# Nanobody design review: Acidobacteriota phosphoglycolate phosphatase

The target was phosphoglycolate phosphatase from Acidobacteriota.

Target sequence: MRLVLFDIDGTLLSCGRQVGEMFLAALEEVYQRPCAIDGYSFAGKTDPQIVLDLLTAAGLERPAILERLPRMQQLYLGWLEERLDPERMRLLPGVREVLGRLASRRDLQLGLLTGNWRRGAMAKLGRFGLESHFPFGAFGDDGVDRPSLLPVALDRAERVSGRRFRAEETVIVGDSLLDVACGRAHGVPVLAVATGFTSGDALASGGASWVVENLLAAESLLSSHAA

Starting nanobody, numbered sequentially along the chain: EVQLVESGGGLVQTGDSLRLSCAASGSTDDIIYTAWFRQAPGKQRELVARVYSSGITRYADFAKVRFTISRDTAKQTVYLQMSSLRPEDTAVYYCAVYRDAFLYWGQGTQVTVSS

Modelled complex:
Amino acid sequence: MRLVLFDIDGTLLSCGRQVGEMFLAALEEVYQRPCAIDGYSFAGKTDPQIVLDLLTAAGLERPAILERLPRMQQLYLGWLEERLDPERMRLLPGVREVLGRLASRRDLQLGLLTGNWRRGAMAKLGRFGLESHFPFGAFGDDGVDRPSLLPVALDRAERVSGRRFRAEETVIVGDSLLDVACGRAHGVPVLAVATGFTSGDALASGGASWVVENLLAAESLLSSHAA
Amino acid sequence: EVQLVESGGGLVQTGDSLRLSCAASGSTDDIIYTAWFRQAPGKQRELVARVYSSGITRYADFAKVRFTISRDTAKQTVYLQMSSLRPEDTAVYYCAVYRDAFLYWGQGTQVTVSS
């Protein structure tokens, strides 16, 4: 049995610019500070890491950021649940078909490994009904640093499946250099899809175990079709 | 741990109404959403409707007009009111709860709509 851990944004779906717009609006509302985003990439970062990065750059100290973080989080997540516009979202190529097949496999355990806070992940996946494929996940609620999420995902995978997965039995599917770095930090192979903002060449240079154009191309690497 | 018990399924005629119930017990704090899914024979499980802990509801396109999800927080129960039922609504209906970091399922309740 193999564990397959999926990122969301740029791997399964795209929400367009609306999510970043709501995120920044919630930061400015709660912290009363404009946030400069020139040259800043959200790709692969956890939601709390983005908060800390942007507000530290805006001159706030970490304790002051953390004091108001629950209020910002509640505002942003409420807006996502209420305002996420389905016309500005899309599934990435092959996602519905491939997930449907992988979820039916008895030799695979699926889960999420994402920087989204849990409620945000569910709001995004729910637009397409994808949440039912993922019995558990590790989320931005579980840690600021993306590599710290993988041990959490492994522990929760054990609770769901009744077995402990080894690093060589686990695959991360993601689209960012931070997905690749997360896997490398733990000796876990990364199947990178070139469906986000990071080029296939950059993903390969970053140390991805495989780089493919999209999830359709990934399927044979994740499941035994001969079965 | 959350335990979910669905009820209210049965055999009905085209055009009938039916109300499904999903009673949650055990550890019910930290629920992010409760949802109804359905699965017809030979088909994949599909979302019908969900309600977030905030009270916001969302529906699949086929359910928007004919089905209503609602929540009674005092009873820890979520309902699916189904009206104008059609043979294609025949399926096992499952309650699902996402609590903390895990998805929990009920055993399902059969709805059969005869023509």

All structures and binding effects described here were computed, not measured.

## Design 1: I32F and Y52F

I32F with Y52F, against the starting nanobody as template, gave far weaker predicted binding. In the template, I32 in CDR1 rested against target R118, R119 and M122, while Y52 in CDR2 lay against target E81. The variant could not be placed reliably on the target, so there were no new contacts to interpret. A rigid ring may have fitted poorly at position 32, but neither mutation was tested alone.

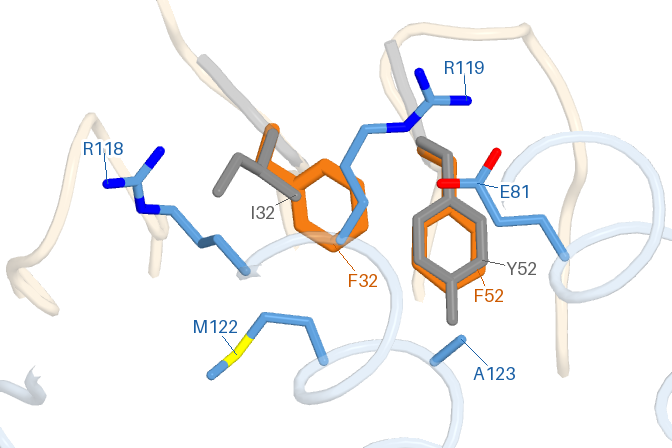
I32F and Y52F near target E81, R118, R119 and M122, with old side chains gray, new ones orange and target residues blue. Only one of the repeated predictions is pictured each time, with dashes for its possible hydrogen bonds; the description keeps to bonds found in a majority of the models.

## Design 2: I32L and Y52F

In our computational screen, I32L with Y52F was predicted to weaken binding. L32 kept target R118 but lost R119 and M122, while F52 met target E81 and A123. A new salt bridge from binder E1 to target R159 and a hydrogen bond from binder Y33 to target E131 did not compensate. Leucine matches isoleucine in size, which suggested that branching mattered against this helix.

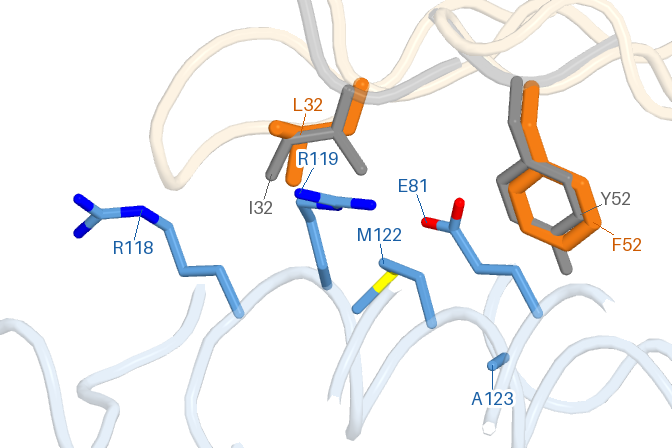
I32L and Y52F beside target E81, R118, R119, M122 and A123.

## Design 3: R58K and F102K

For this binder, R58K with F102K greatly hindered modelled binding. R58 in CDR2 had hydrogen-bonded to the backbone of target E81 and E82, and F102 in CDR3 had nestled among target F136, R156, R159 and V160. No dependable complex emerged. Replacing an aromatic ring with a positive charge beside target arginines was a plausible cause, although R58K may have contributed.

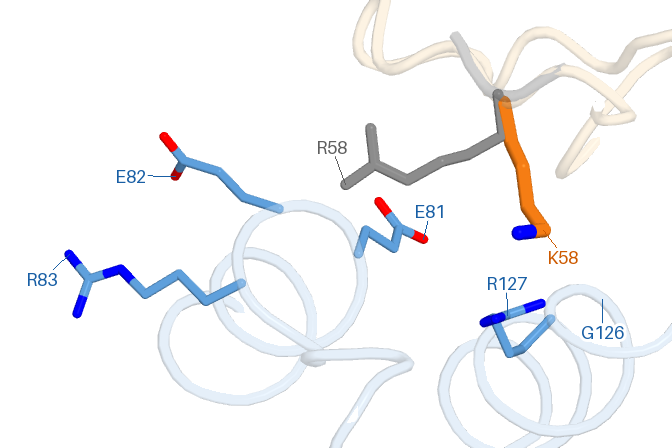
R58K laid onto the template's pose, near target E81, E82 and R127.

## Design 4: R58H and Y98V

R58H with Y98V was about equivalent to the template in predicted binding and was not adopted. H58 still bonded to the backbone of target E81, and it exchanged E82 for a hydrogen bond and packing with R127. In CDR3, the smaller V98 kept target M122 but no longer reached F139. Binder Y33 gained a hydrogen bond to target E131, binder S54 lost its bond to target E81, and binder R50 came near the like-charged target R127. Gains and losses appeared to cancel.

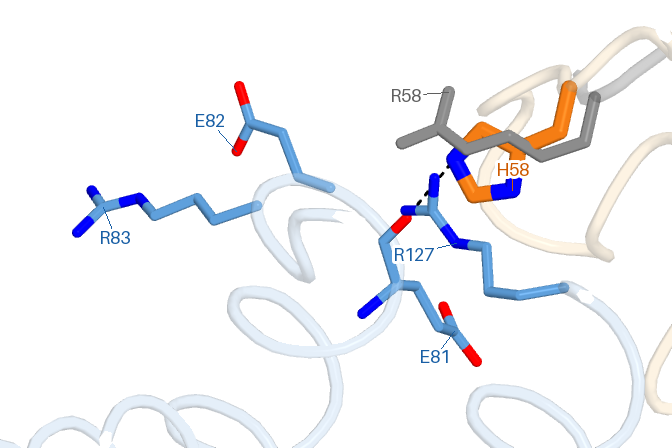
R58H with target E81, E82, R83 and R127.

## Design 5: I32W and F102L

The screen predicted that I32W with F102L would weaken binding sharply. The mutations altered both the CDR1 contact with target R118, R119 and M122 and the CDR3 contact around target F136, and the resulting binding mode was uncertain. Tryptophan may have been too bulky for the first site, or leucine may have lacked the flat surface suited to the second.

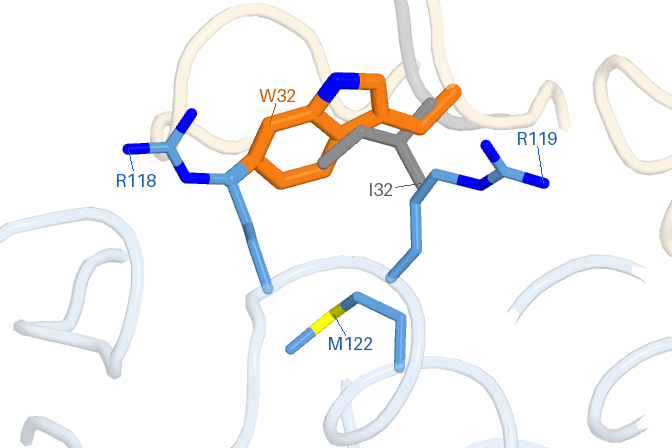
I32W against target R118, R119 and M122.

## Design 6: I32Y and Y52S

I32Y with Y52S was computed to hinder this nanobody's binding. Y32 hydrogen-bonded to target R118 and lay along R118 and R119, but gave up M122. The short S52 only grazed target E81. Binder R50 and R58 lost their bonds to the backbone of target G126 and E82, respectively, although binder E1 paired with target R159. As with leucine, losing the nonpolar contact between position 32 and the target methionine may have been costly.

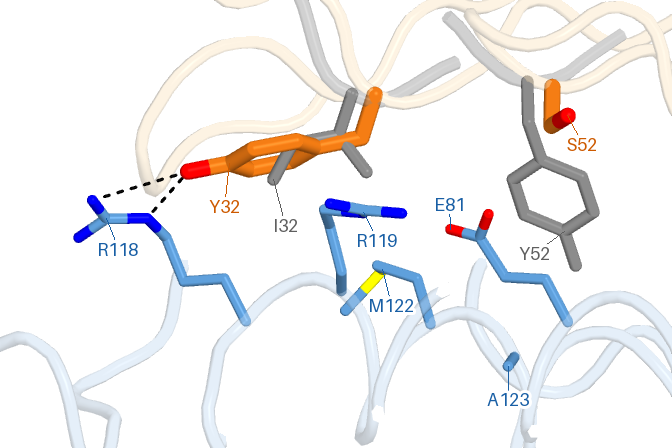
I32Y and Y52S with target E81, R118, R119 and M122.

## Design 7: F102L and L103M

Relative to the template, F102L with L103M was predicted to bind far more weakly. Binder L103 had contacted target S132 and P135 and formed a main-chain hydrogen bond with P135, next to the site occupied by binder F102. The variant had no trustworthy placement. Every design replacing F102 fared this way, suggesting that its ring anchored CDR3, though each carried a second mutation.

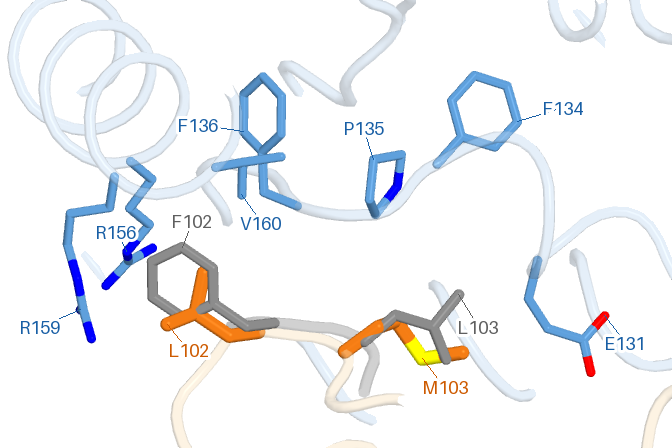
F102L and L103M among target P135, F136, R156, R159 and V160.

## Design 8: S54D and R99S

In the screen, S54D with R99S was predicted to weaken binding. S54 in CDR2 had hydrogen-bonded to target E81, whereas D54 put a negative charge beside that carboxylate. Position 99 in CDR3 made no persistent target contact before or after. Repulsion was therefore the likelier explanation, although an indirect effect of R99S remained possible.

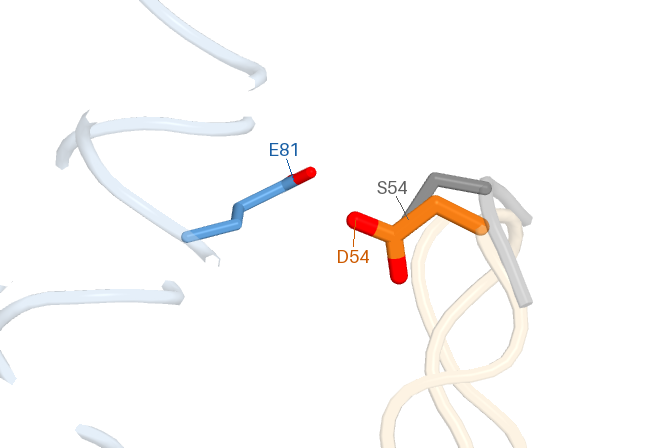
S54D beside target E81.

## Design 9: S54M and I56L

For this binder, S54M with I56L was a large setback in predicted binding. M54 traded the serine's hydrogen bond for glancing contact with target G78, E81 and R119. Nearby in CDR2, L56 retained target E81 but lost E82. Binder E1 gained a salt bridge to target R159, apparently too little to offset a poorer fit against the acidic helix.

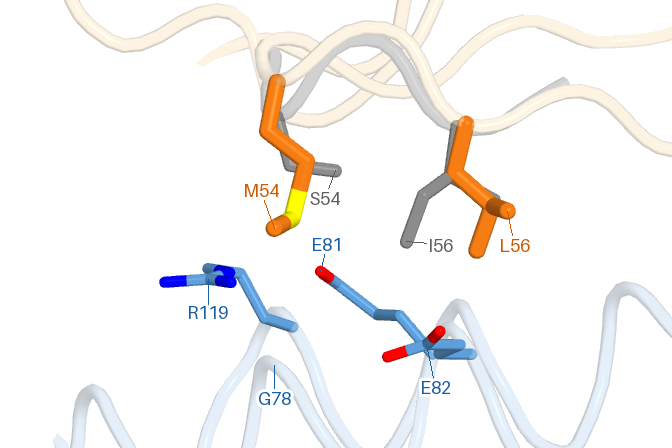
S54M and I56L near target G78, E81, E82 and R119.

## Design 10: Y33F and Y52N

Y33F with Y52N gave stronger predicted binding than the template, which was still the starting sequence. In CDR1, F33 kept the tyrosine's contact with target M122 and added E131, while N52 only brushed target E81. Binder R50 left target G126 and bonded to the backbone of M122 instead, and binder S54 lost its hydrogen bond to target E81.

Removing the hydroxyl at position 33 or the bulk at position 52 may have let the loops settle more comfortably, but these mixed changes did not clearly explain the gain. Both mutations entered the template.

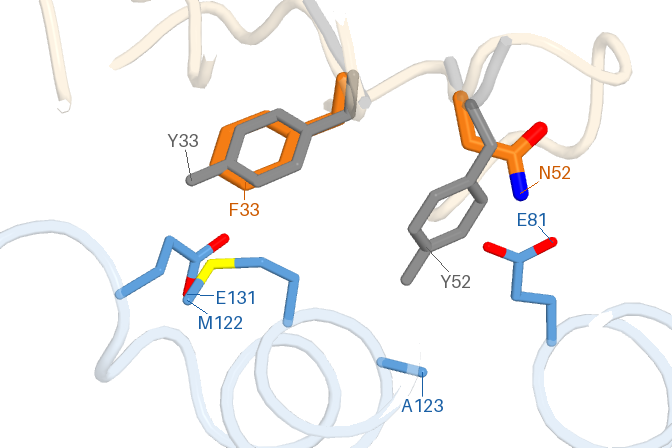
Y33F and Y52N with target E81, M122, A123 and E131.

## Design 11: Y98W and A101Y

Our screen predicted that Y98W with A101Y would leave binding about unchanged. W98 added target F134 and F136 to the existing M122 and F139 contacts. Also in CDR3, Y101 preserved the alanine's main-chain bond to target G137 and its packing with F139 and R156, while reaching R118, D141 and D142. The larger rings fitted, but the cost of burying charged groups may have offset the added contact. Neither mutation was kept.

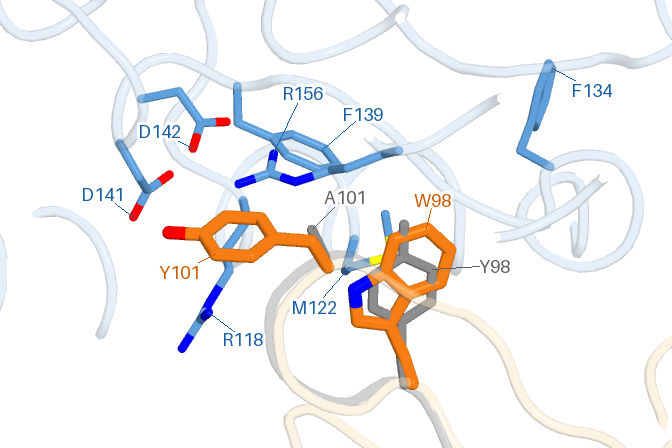
Y98W and A101Y among target R118, M122, F134, F139, D141, D142 and R156.

## Design 12: R58Y and Y98L

R58Y with Y98L severely hindered this binder's computed binding. In the current template, R58 lay against target R127 despite their like charges, and Y98 spanned target M122 and F139. The variant's position on the target was unresolved, leaving the cause unclear. Valine had been tolerated at position 98 in design 4, so losing the ring was not a sufficient explanation.

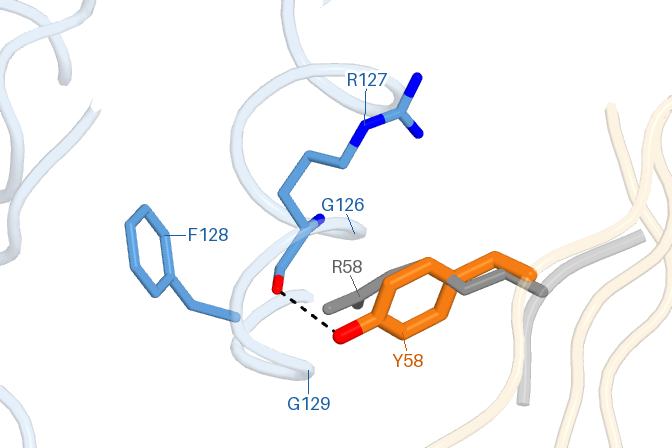
R58Y near target G126, R127, F128 and G129.

## Design 13: I32Y and D100S

Against the template, I32Y with D100S came out far weaker in predicted binding. Y32 again gained a hydrogen bond to target R118 and lost M122. D100 in CDR3 had held target R118 through a salt bridge and a backbone hydrogen bond, whereas S100 scarcely reached it. Binder I56 also lost target E82, and binder A101 lost target F139. The tyrosine's bond seemed a poor substitute for the charge pair.

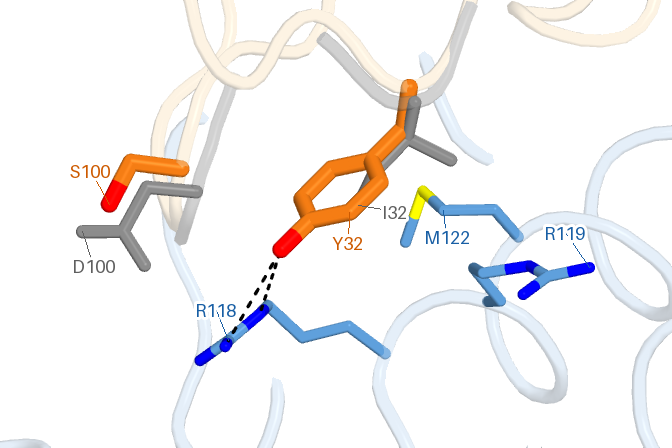
I32Y and D100S beside target R118, R119 and M122.

## Design 14: R58E and Y98F

In our computational screen, R58E with Y98F was predicted to strengthen binding. E58 turned the like-charge encounter with target R127 into a salt bridge. F98 kept target M122 and F139 without the hydroxyl, and binder R50 returned from the backbone of target M122 to G126. Charge reversal was the most evident explanation, though it was not isolated from Y98F. Both mutations were carried forward.

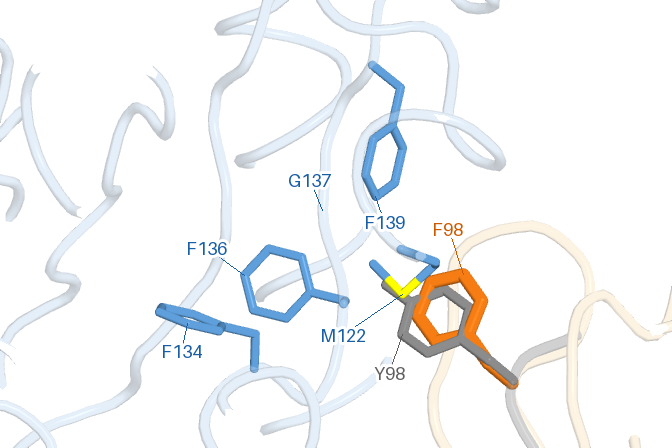
Y98F with target M122, F134, F136, G137 and F139.

## Design 15: S54G and E58Y

For this binder, S54G with E58Y was expected to hinder binding. Y58 still leaned on target R127 but could not form the salt bridge. G54 gave up the serine's faint contact with target E81 and R119, and binder A101 lost target F139. The result fitted a preference for an acid at position 58, although glycine may also have loosened CDR2.

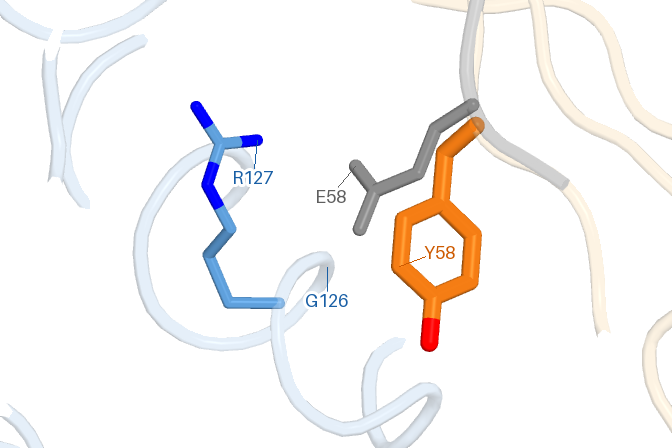
E58Y beside target G126 and R127.

## Design 16: F33H and N52V

Compared with the template, F33H with N52V was modelled to bind more strongly. H33 retained the packing against target M122 and E131 and added a hydrogen bond to E131. V52, like the asparagine, hardly met target E81. In the binder framework, F37 shifted from target E131 to G129, which binder L47 also reached. Binder L103 gained contact with target E131, while binder R50 lost its salt bridge to that residue.

Histidine may have suited the site by combining a compact ring with a hydrogen-bond donor, but the valine's share was unknown. Both mutations joined the template.

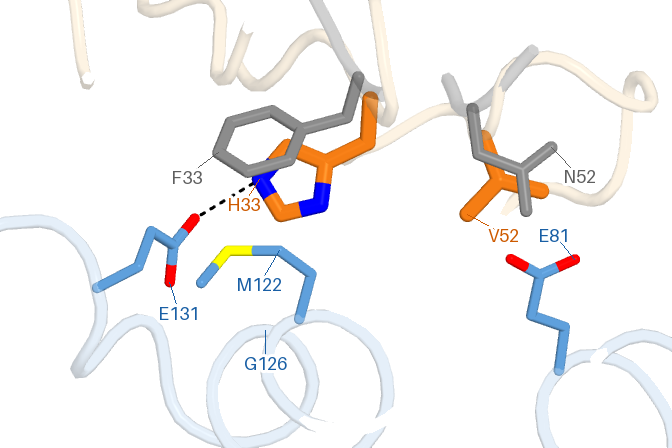
F33H and N52V with target E81, M122, G126 and E131.

## Design 17: S54G and Y104G

S54G with Y104G was predicted in the screen to weaken binding greatly. Binder S54 had only skimmed target E81, as Y104 in CDR3 had target R159, yet the variant yielded no reliable complex. Such marginal contacts did not explain the loss. The glycines may have made the loops too flexible or removed support within the nanobody.

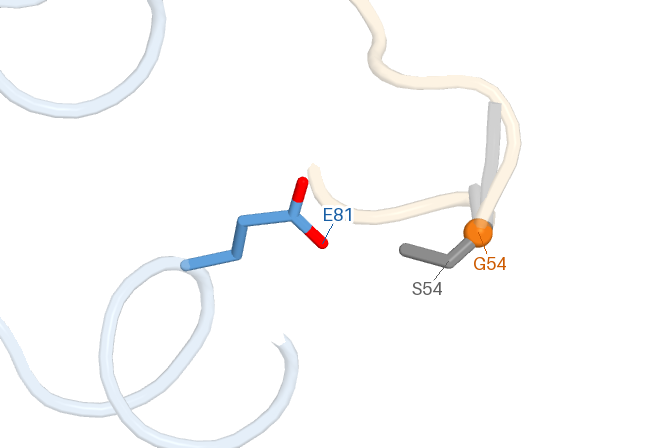
S54G laid onto the template's pose, beside target E81.

## Y33H, Y52V, R58E and Y98F combined

Design 16 was the best overall, with far stronger predicted binding than the start and a confidently modelled interface.

Final sequence: EVQLVESGGGLVQTGDSLRLSCAASGSTDDIIHTAWFRQAPGKQRELVARVVSSGITEYADFAKVRFTISRDTAKQTVYLQMSSLRPEDTAVYYCAVFRDAFLYWGQGTQVTVSS

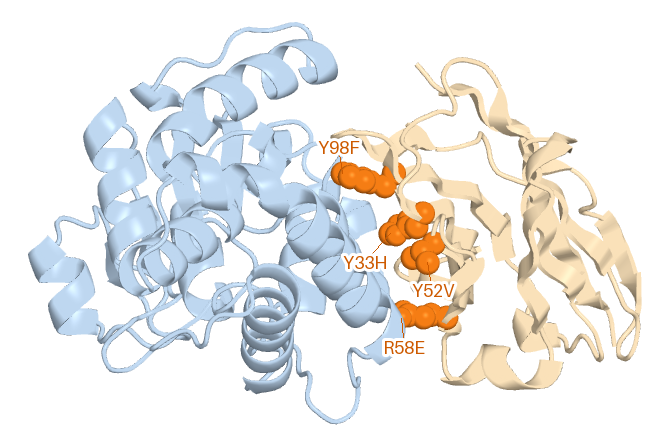
The whole final complex, with the target pale blue, the binder pale orange and the side chains of Y33H, Y52V, R58E and Y98F as orange spheres.

## What the predictions favored

The predictions favored a largely hydrophobic CDR3, with the backbones of A101 and L103 bonded to target G137 and P135. Binder F102 sat among target F136, R156, R159 and V160, and binder F98 covered target M122 and F139. Enlarging positions 98 and 101 together brought no benefit. Framework F37, L47 and W105 extended the interface over target G129 and S132.

In CDR1, the preferred residues were isoleucine at 32, reaching target M122, and histidine at 33, bonding to target E131. Acids suited the target's arginines: binder D100 paired with R118, and binder E1 with R159. Glutamate was also favored at 58, although its salt bridge to target R127 was not among the final model's contacts. Elsewhere in CDR2, R50 held the backbone of target G126, I56 covered target E81 and E82, and position 52 did not need a ring.

With the caveat that all mutations came in pairs, the predictions argued against replacing binder I32, D100 or F102, placing aspartate or methionine at 54 or tyrosine at 58, and introducing glycine at 54 or 104.